# Side-chain replacements in a minibinder against a Microvirga aerophila anti-sigma factor

The target is an anti-sigma factor from Microvirga aerophila, possibly a single domain of it.

Target sequence: MLGFLLGWSVRNFDIPPLGASAQVRALKHDATSAHRLLAAGGLASAFLTAEEAQLQRWVQRRVGGSFKIPDLSEFGMRFMGGQILPYKQDNAVALLLYRDDKGGRVTVYLRAGEHGQTRLHSARLDDTLVFYWLDSRCGYVVAAAPDLERLSNIAKAVYDYFERPSDDGARL

Starting minibinder sequence: QNYNADERIIIREAYRLIDRIKNPRIKRLLYNQLREAVRRRRRGGGASSFELLILLFIIVMAIQNQ

Computed backbone of the complex, before any changes:
């Protein structure tokens, strides 16, 4: 009797899957790689050429109804452009770049096909600080140099934007 | 188990495509980034398949937009 209950409990109380930890590590690593490439002078203008309407439609399909490109102007961050990358058959990535007047850069990275629910986390990978989370729709990363002014406030604003209800008609 | 074979093909094609870029500044930047990504890959550090995919995408777009 007790062995059955213990066996059932072990089977039903999962240790976080190794795949979930690998999923998060890949999300952080890939977003850091994208940020590093976009920080290389001149490549951003050659790469971030998607039309804003196309970006908004793609993100709206993934995160819901009334999504617009996040407005970070209160932090002095100007939207510089974005791109959508077909990554796998049903998975894709959206990249958004922002700059301030001092040459500081913030990337926002969305990966479709990520599933989970986390709070906002941070980690340092080399010379990049990443803020990341998962929800039922996507994986998200906000990446910048660690000394970027107001970076934690910027990351929180992006988090709050994506995690709030985006459309009254899309509510339960 | 040819887990590096697809990357080697991607890297070879990326170098060939960079040669078709007319803008010498963009060509040099992409050469440098590809070389660093390959170096990181050979050492088992930092480079991911995603970094190589982004580079290939940028190279193709630079060719198409010239």
């Amino acid at each position: 009797m007790l062995g059955f209950l213990l066996g059932w409990s072990v089977r039903n109380f999962d240790i976080p899957p190794l795949g979930a930890s690998a999923q998060v590590r890949a999300l952080k690593h890939d977003a850091t790689s994208a940020h590093r490439l976009l920080a290389a002078g001149g490549l951003a203008s050659a790469f971030l050429t998607a039309e804003e309407a196309q970006l908004q439609r793609w993100v709206q399909r993934r995160v819901g109804g009334s999504f617009k490109i996040p407005d970070l102007s209160e932090f002095g961050m100007r939207f510089m452009g974005g791109q959508i990358l077909p990554y796998k058959q049903d998975n894709a990535v959206a990249l958004l770049l922002y700059r301030d007047d001092k040459g500081g850069r913030v990337t926002v990275y969305l990966r479709a096909g990520e599933h989970g629910q986390t709070r906002l986390h941070s980690a340092r990978l080399d010379d990049t600080l990443v803020f990341y989370w998962l929800d039922s729709r996507c994986g998200y990363v906000v990446a910048a140099a660690p000394d970027l002014e107001r970076l934690s406030n910027i990351a929180k604003a992006v988090y709050d934007y994506f995690e709030r209800p985006s459309d009254d008609g899309a509510r339960l | 188990q040819n887990y590096n074979a697809d990357e080697r093909i991607i890297i070879r094609e990326a170098y060939r495509l960079i040669d078709r870029i007319k803008n010498p500044r963009i060509k040099r930047l992409l050469y440098n980034q590809l070389r660093e990504a390959v170096r990181r890959r050979r050492r088992g550090g930092g480079a991911s398949s995603f970094e190589l995919l982004i580079l290939l995408f940028i190279i193709v777009m630079a060719i198409q937009n010239q």

Every structure and every effect on binding described here is a computational prediction, not a measurement.

## F50H, E51D and L55Y

The mutant combining binder replacements F50H, E51D and L55Y is expected to be a far weaker binder than the starting design. At the start, all three positions face the target from helix 3: F50 lies against target D30, L85, Y87, V93 and Y109, E51 against S33, and L55 against L37. The mutant has no reliable pose, so its contacts are unknown. A smaller, polar histidine may suit the largely hydrophobic F50 pocket poorly, but the three effects cannot be separated.

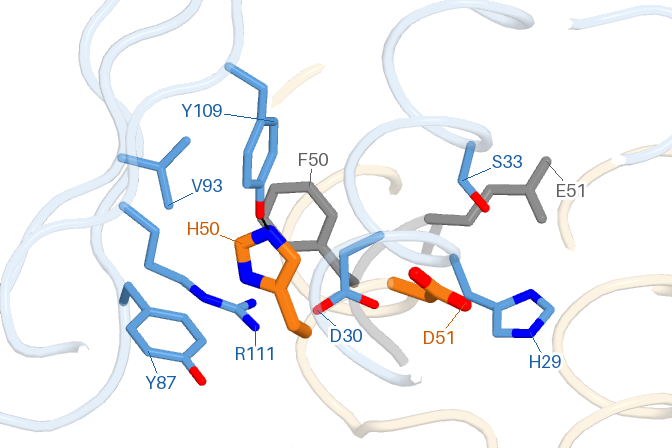
Binder F50H and E51D near target D30, S33, Y87, V93 and Y109, with old side chains in gray, new ones in orange and target residues in blue. Here and below, any dashes link polar atoms that lie close in one sampled model; the text goes by what most predictions agree on, which may be fewer bonds.

## Q33I, R40W and F50K

Together, Q33I, R40W and F50K are predicted to be strongly deleterious. In helix 2 of the starting binder, Q33 touches target L37, and R40 sits near the like charge of target R36. The mutant removes that pairing but places a charged lysine where F50 meets nonpolar and aromatic side chains. Burying that charge is plausibly costly, although no dependable pose emerges and none of the replacements is isolated.

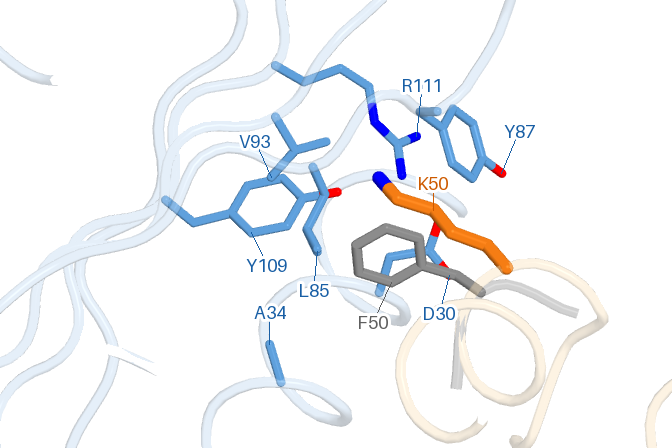
Binder F50K laid onto the earlier pose, with target D30, L85, Y87, V93 and Y109.

## Q33D, R40Q and E51Q

The Q33D, R40Q and E51Q mutant is expected to be a weaker binder, even with F50 intact. Its placement on the target is uncertain. Binder Q33D puts a charge beside the hydrophobic target L37, while E51Q removes an acid near target S33 and the positive R36. Either could outweigh any relief from neutralizing binder R40.

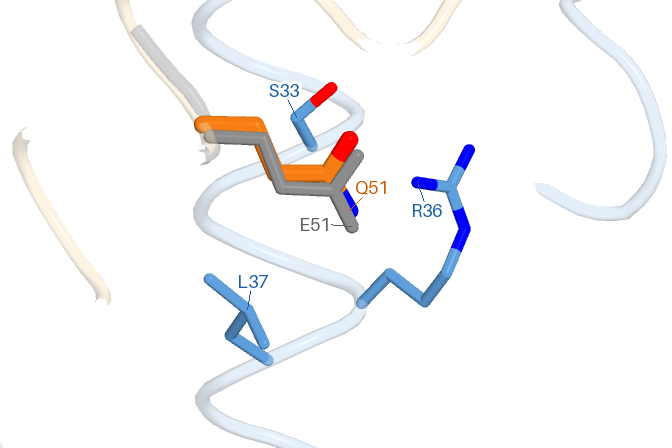
Binder E51Q laid onto the earlier pose, with target S33, R36 and L37.

## R40I, I54V and I58V

Combining R40I, I54V and I58V is predicted to be deleterious. In the starting design, binder I54 rests on target A34, L37 and F47, and I58 also meets F47. Each valine is a carbon smaller and may leave this hydrophobic surface underfilled. This remains an inference, since the pose is unresolved and R40I is also present. The starting design is still the best design so far.

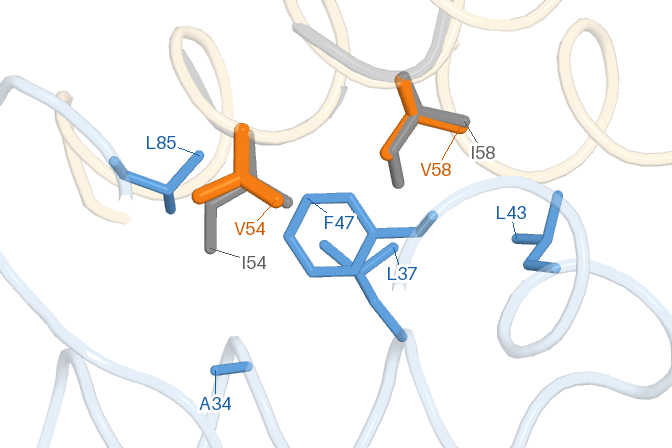
Binder I54V and I58V laid onto the earlier pose, with target A34, L37, L43, F47 and L85.

## L53M

L53M is predicted to be neutral. Binder L53, in helix 3, only grazes target P86, and methionine does the same. The pose moves and binder R40 comes to rest against target R36, with no net advantage. This peripheral position appears to accept either hydrophobic side chain, and leucine is kept.

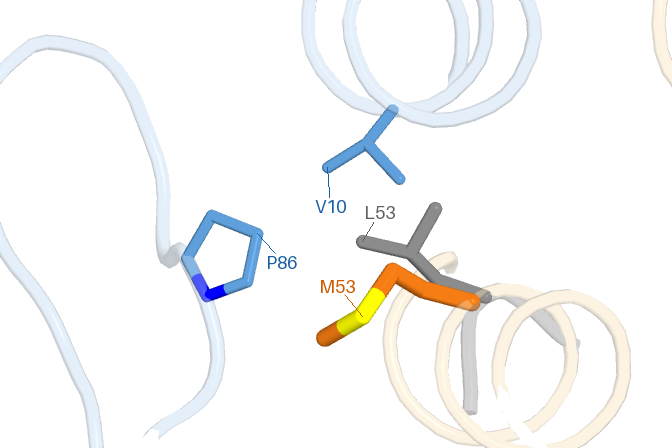
Binder L53M with target V10 and P86, the old binder laid onto the new pose.

## F57W

The F57W mutant is expected to bind about as well as the starting design. Binder F57, in helix 3, contacts target F47, Q83 and L85. The larger tryptophan keeps F47 and L85, gives up Q83, and reaches L6 and P86. Binder I10, S49 and L53 also meet target F13. The broader contact brings no predicted gain, and the replacement is not adopted.

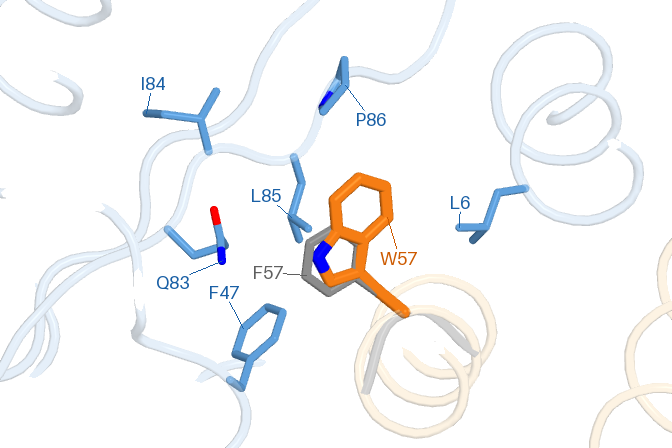
Binder F57W with target L6, F47, Q83, L85 and P86, the old binder laid onto the new pose.

## F50W

On its own, F50W is predicted to be deleterious, and the mutant cannot be placed with confidence. Tryptophan preserves the aromatic character of binder F50 but adds a second ring. The pocket formed by target D30, L85, Y87, V93 and Y109 therefore seems to select for shape as well as hydrophobicity.

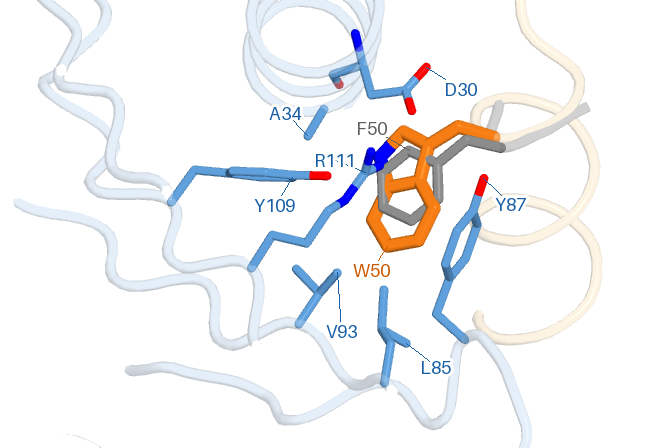
Binder F50W laid onto the earlier pose, with target D30, L85, Y87, V93 and Y109.

## L30I

Predicted binding is essentially unchanged by L30I. Both isomers lie against target L43 from binder helix 2, suggesting that branching matters little here. In helix 1, binder E7 gains contact with target F13, and I9 and I10 with target W8, without evident benefit. Leucine is retained.

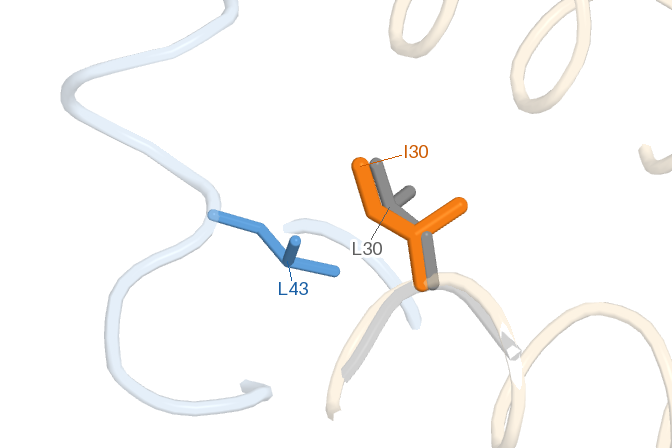
Binder L30I with target L43, the old binder laid onto the new pose.

## Q33W

Q33W is expected to give a far weaker binder. The original glutamine lies on target L37, which binder I54 and L55 also touch. A bulky, rigid indole may crowd this shared surface, but the mutant yields no trustworthy pose in which to check.

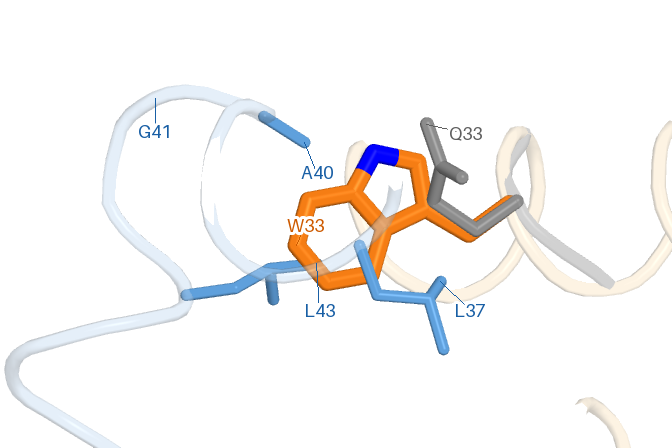
Binder Q33W laid onto the earlier pose, with target L37, A40, G41 and L43.

## L29Q

L29Q is predicted to be beneficial. Binder L29, in helix 2, contacts only target L43. Glutamine keeps that contact, adds A40, and forms a hydrogen bond to the backbone of G41. Binder R40 also settles against target R36. The gain probably comes from the amide, which can pair with backbone in this target loop as leucine cannot. This mutant becomes the best design so far.

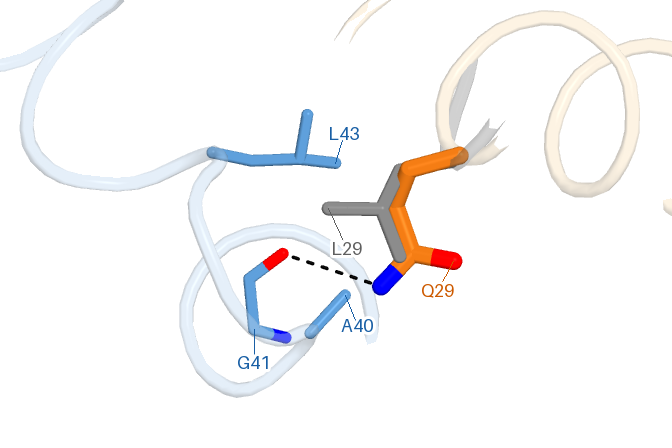
Binder L29Q with target A40, G41 and L43, the old binder laid onto the new pose.

## A5P, I54L and I58M

Adding A5P, I54L and I58M to the L29Q design is expected to produce a stronger binder. Position 5, in binder helix 1, has no persistent target contact before or after. In this background binder I54 touches target A34, L37 and L85, and leucine adds F47. Binder I58 touches only F47, whereas methionine extends to L37 and L43 as well. Binder M61 gains target F47, while the contacts of binder R40 with R36 and F57 with Q83 are lost.

Leucine and the long, flexible methionine may fill this surface better than β-branched residues do, consistent with the earlier mutant carrying two valines. No replacement can be credited alone, and all three are carried forward.

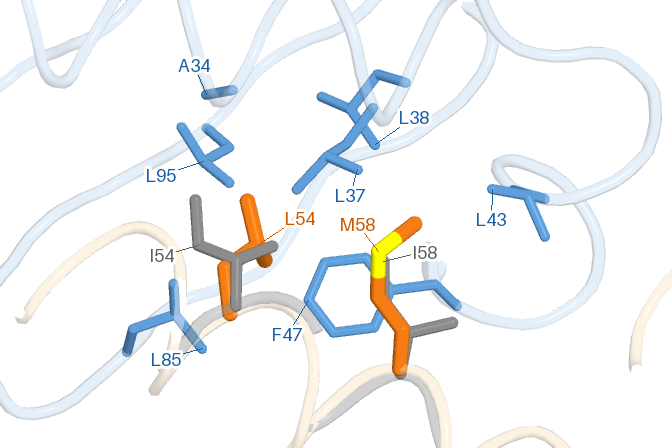
Binder I54L and I58M with target A34, L37, L43, F47 and L85.

## G46V

The loop replacement G46V is predicted to be beneficial and joins the best design so far. Neither glycine nor valine holds a steady target contact in this background, so contacts do not explain the result. Valine might restrict the flexible, glycine-rich loop that leads into binder helix 3.

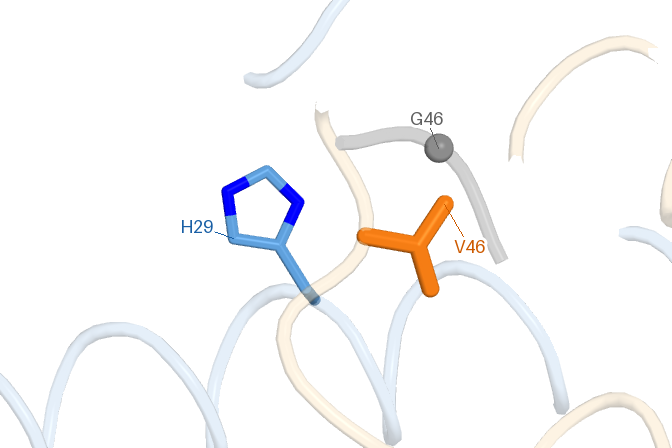
Binder G46V with target H29.

## F57W in the G46V background

In the updated design, F57W is predicted to be deleterious. Tryptophan keeps the contacts of binder F57 with target F47 and L85 and adds Q83, but the pose changes. Binder V46 gains target H29 and D126, and R40 regains R36. In helix 3, however, F50 loses target L85, L54 loses F47, and M58 loses L43. A ring that was tolerated earlier may now displace its neighbors from the hydrophobic surface, so F57 stays.

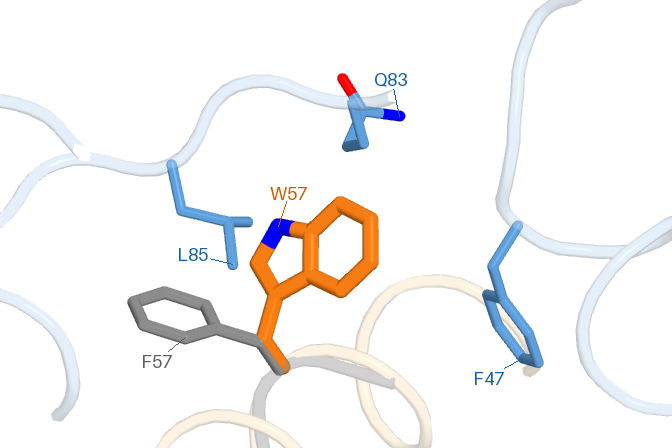
Binder F57W with target F47, Q83 and L85, the old binder laid onto the new pose.

## E51Y

With E51Y, the design is expected to be a far weaker binder. In the best design so far, binder E51 touches target S33 and forms a salt bridge with R36. Tyrosine keeps S33 and adds L37 but cannot supply the charge. The binder moves, its R40 leaves the vicinity of target R36, and its I9, S49 and F57 meet target W8, F13 and L6, respectively. These changes apparently do not offset the lost salt bridge and the added bulk.

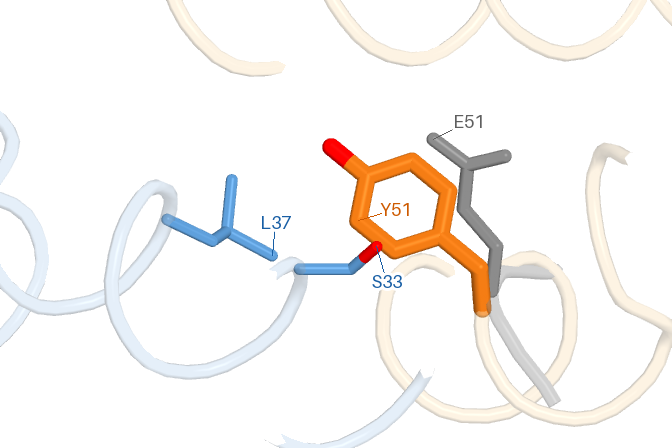
Binder E51Y with target S33 and L37, the old binder laid onto the new pose.

## F50L

A strongly deleterious effect is predicted for F50L. Leucine retains the contacts of binder F50 with target D30 and Y109 but loses L85, Y87 and V93. The pose shifts, and binder M58 separates from target L43, although helix 1 picks up target W8, S9 and F13. Leucine seems too small for the pocket and tryptophan too large, and the mutants carrying histidine or lysine also fared poorly. Phenylalanine is kept.

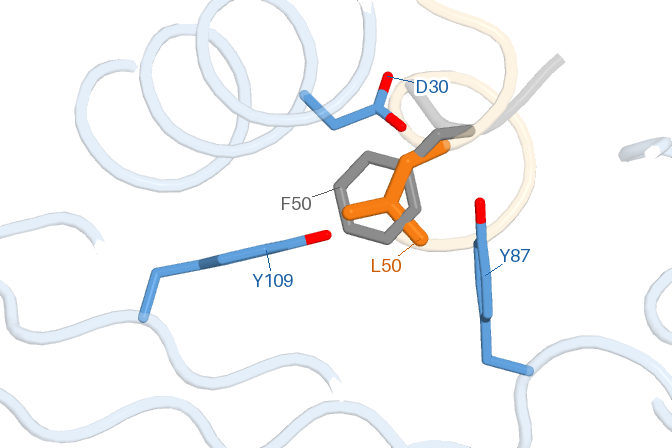
Binder F50L with target D30, Y87 and Y109, the old binder laid onto the new pose.

## G45D, S49P and F57H

The mutant with G45D, S49P and F57H is expected to be a stronger binder. Binder loop residues G45 and S49 have no lasting target contacts, whereas D45 brushes target H29 and P49 lies against F13 and I15. Binder H57 keeps target F47 and L85 and adds L6 and P86. The pose adjusts, bringing binder I9 onto target W8 and I10 onto S9 and F13, while a hydrogen bond from binder N65 to the backbone of target A46 disappears.

Proline may both stiffen the loop and offer a nonpolar surface, and the compact histidine may avoid crowding its neighbors. Tryptophan once reached the same partners as H57 without benefit, so those contacts alone need not explain the gain. All three replacements are kept, with their separate contributions unknown.

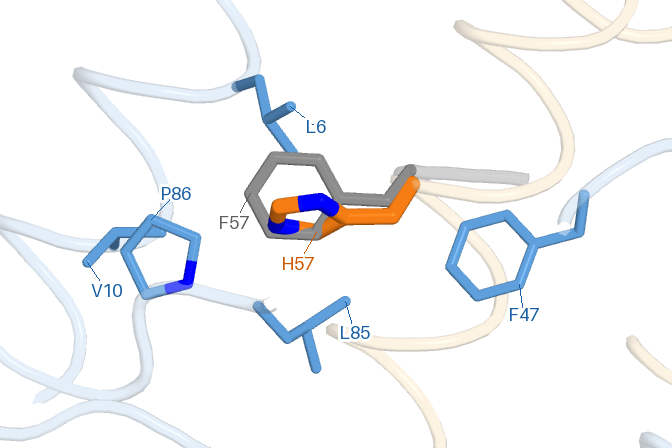
Binder F57H with target L6, V10, F47, L85 and P86, the old binder laid onto the new pose.

## Resulting design

The best design overall carries A5P, L29Q, G45D, G46V, S49P, I54L, F57H and I58M. It is expected to be a far stronger binder than the starting design, and its interface is modelled with confidence.

Final sequence: QNYNPDERIIIREAYRLIDRIKNPRIKRQLYNQLREAVRRRRRGDVASPFELLLLLHMIVMAIQNQ

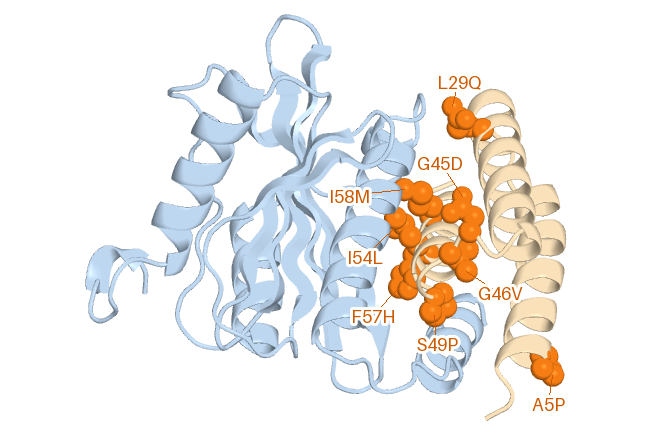
The final complex, with the target in pale blue, the binder in pale orange and side chains that differ from the start as orange spheres.

## What the target favors

The predictions favor an interface built on binder helix 3. Position 50 calls for phenylalanine in the pocket lined by target D30, L85, Y87, V93 and Y109. Leucine at 54 and methionine at 58, tested jointly, suit the hydrophobic surface around target L37 and F47. Position 57 accommodates phenylalanine or histidine against target F47 and L85.

Around this core, the predictions favor an acid at binder 51 opposite target R36, glutamine at 29 to bond with the backbone of target G41, and the original glutamine at 33. In the binder loop, valine at 46 is favored, as is proline at 49 alongside D45 and H57. Binder positions 30 and 53 tolerate the conservative hydrophobic replacements tried.

The changes to avoid are resizing F50, putting tyrosine at 51, and putting tryptophan at 33 or, in the later background, at 57. Polar or charged residues at 50 and valines at 54 and 58 also look unfavorable, though they were tested only in combination. Extra contacts around target W8 and F13 do not by themselves improve predicted binding, and they fail to compensate when F50 or E51 is lost.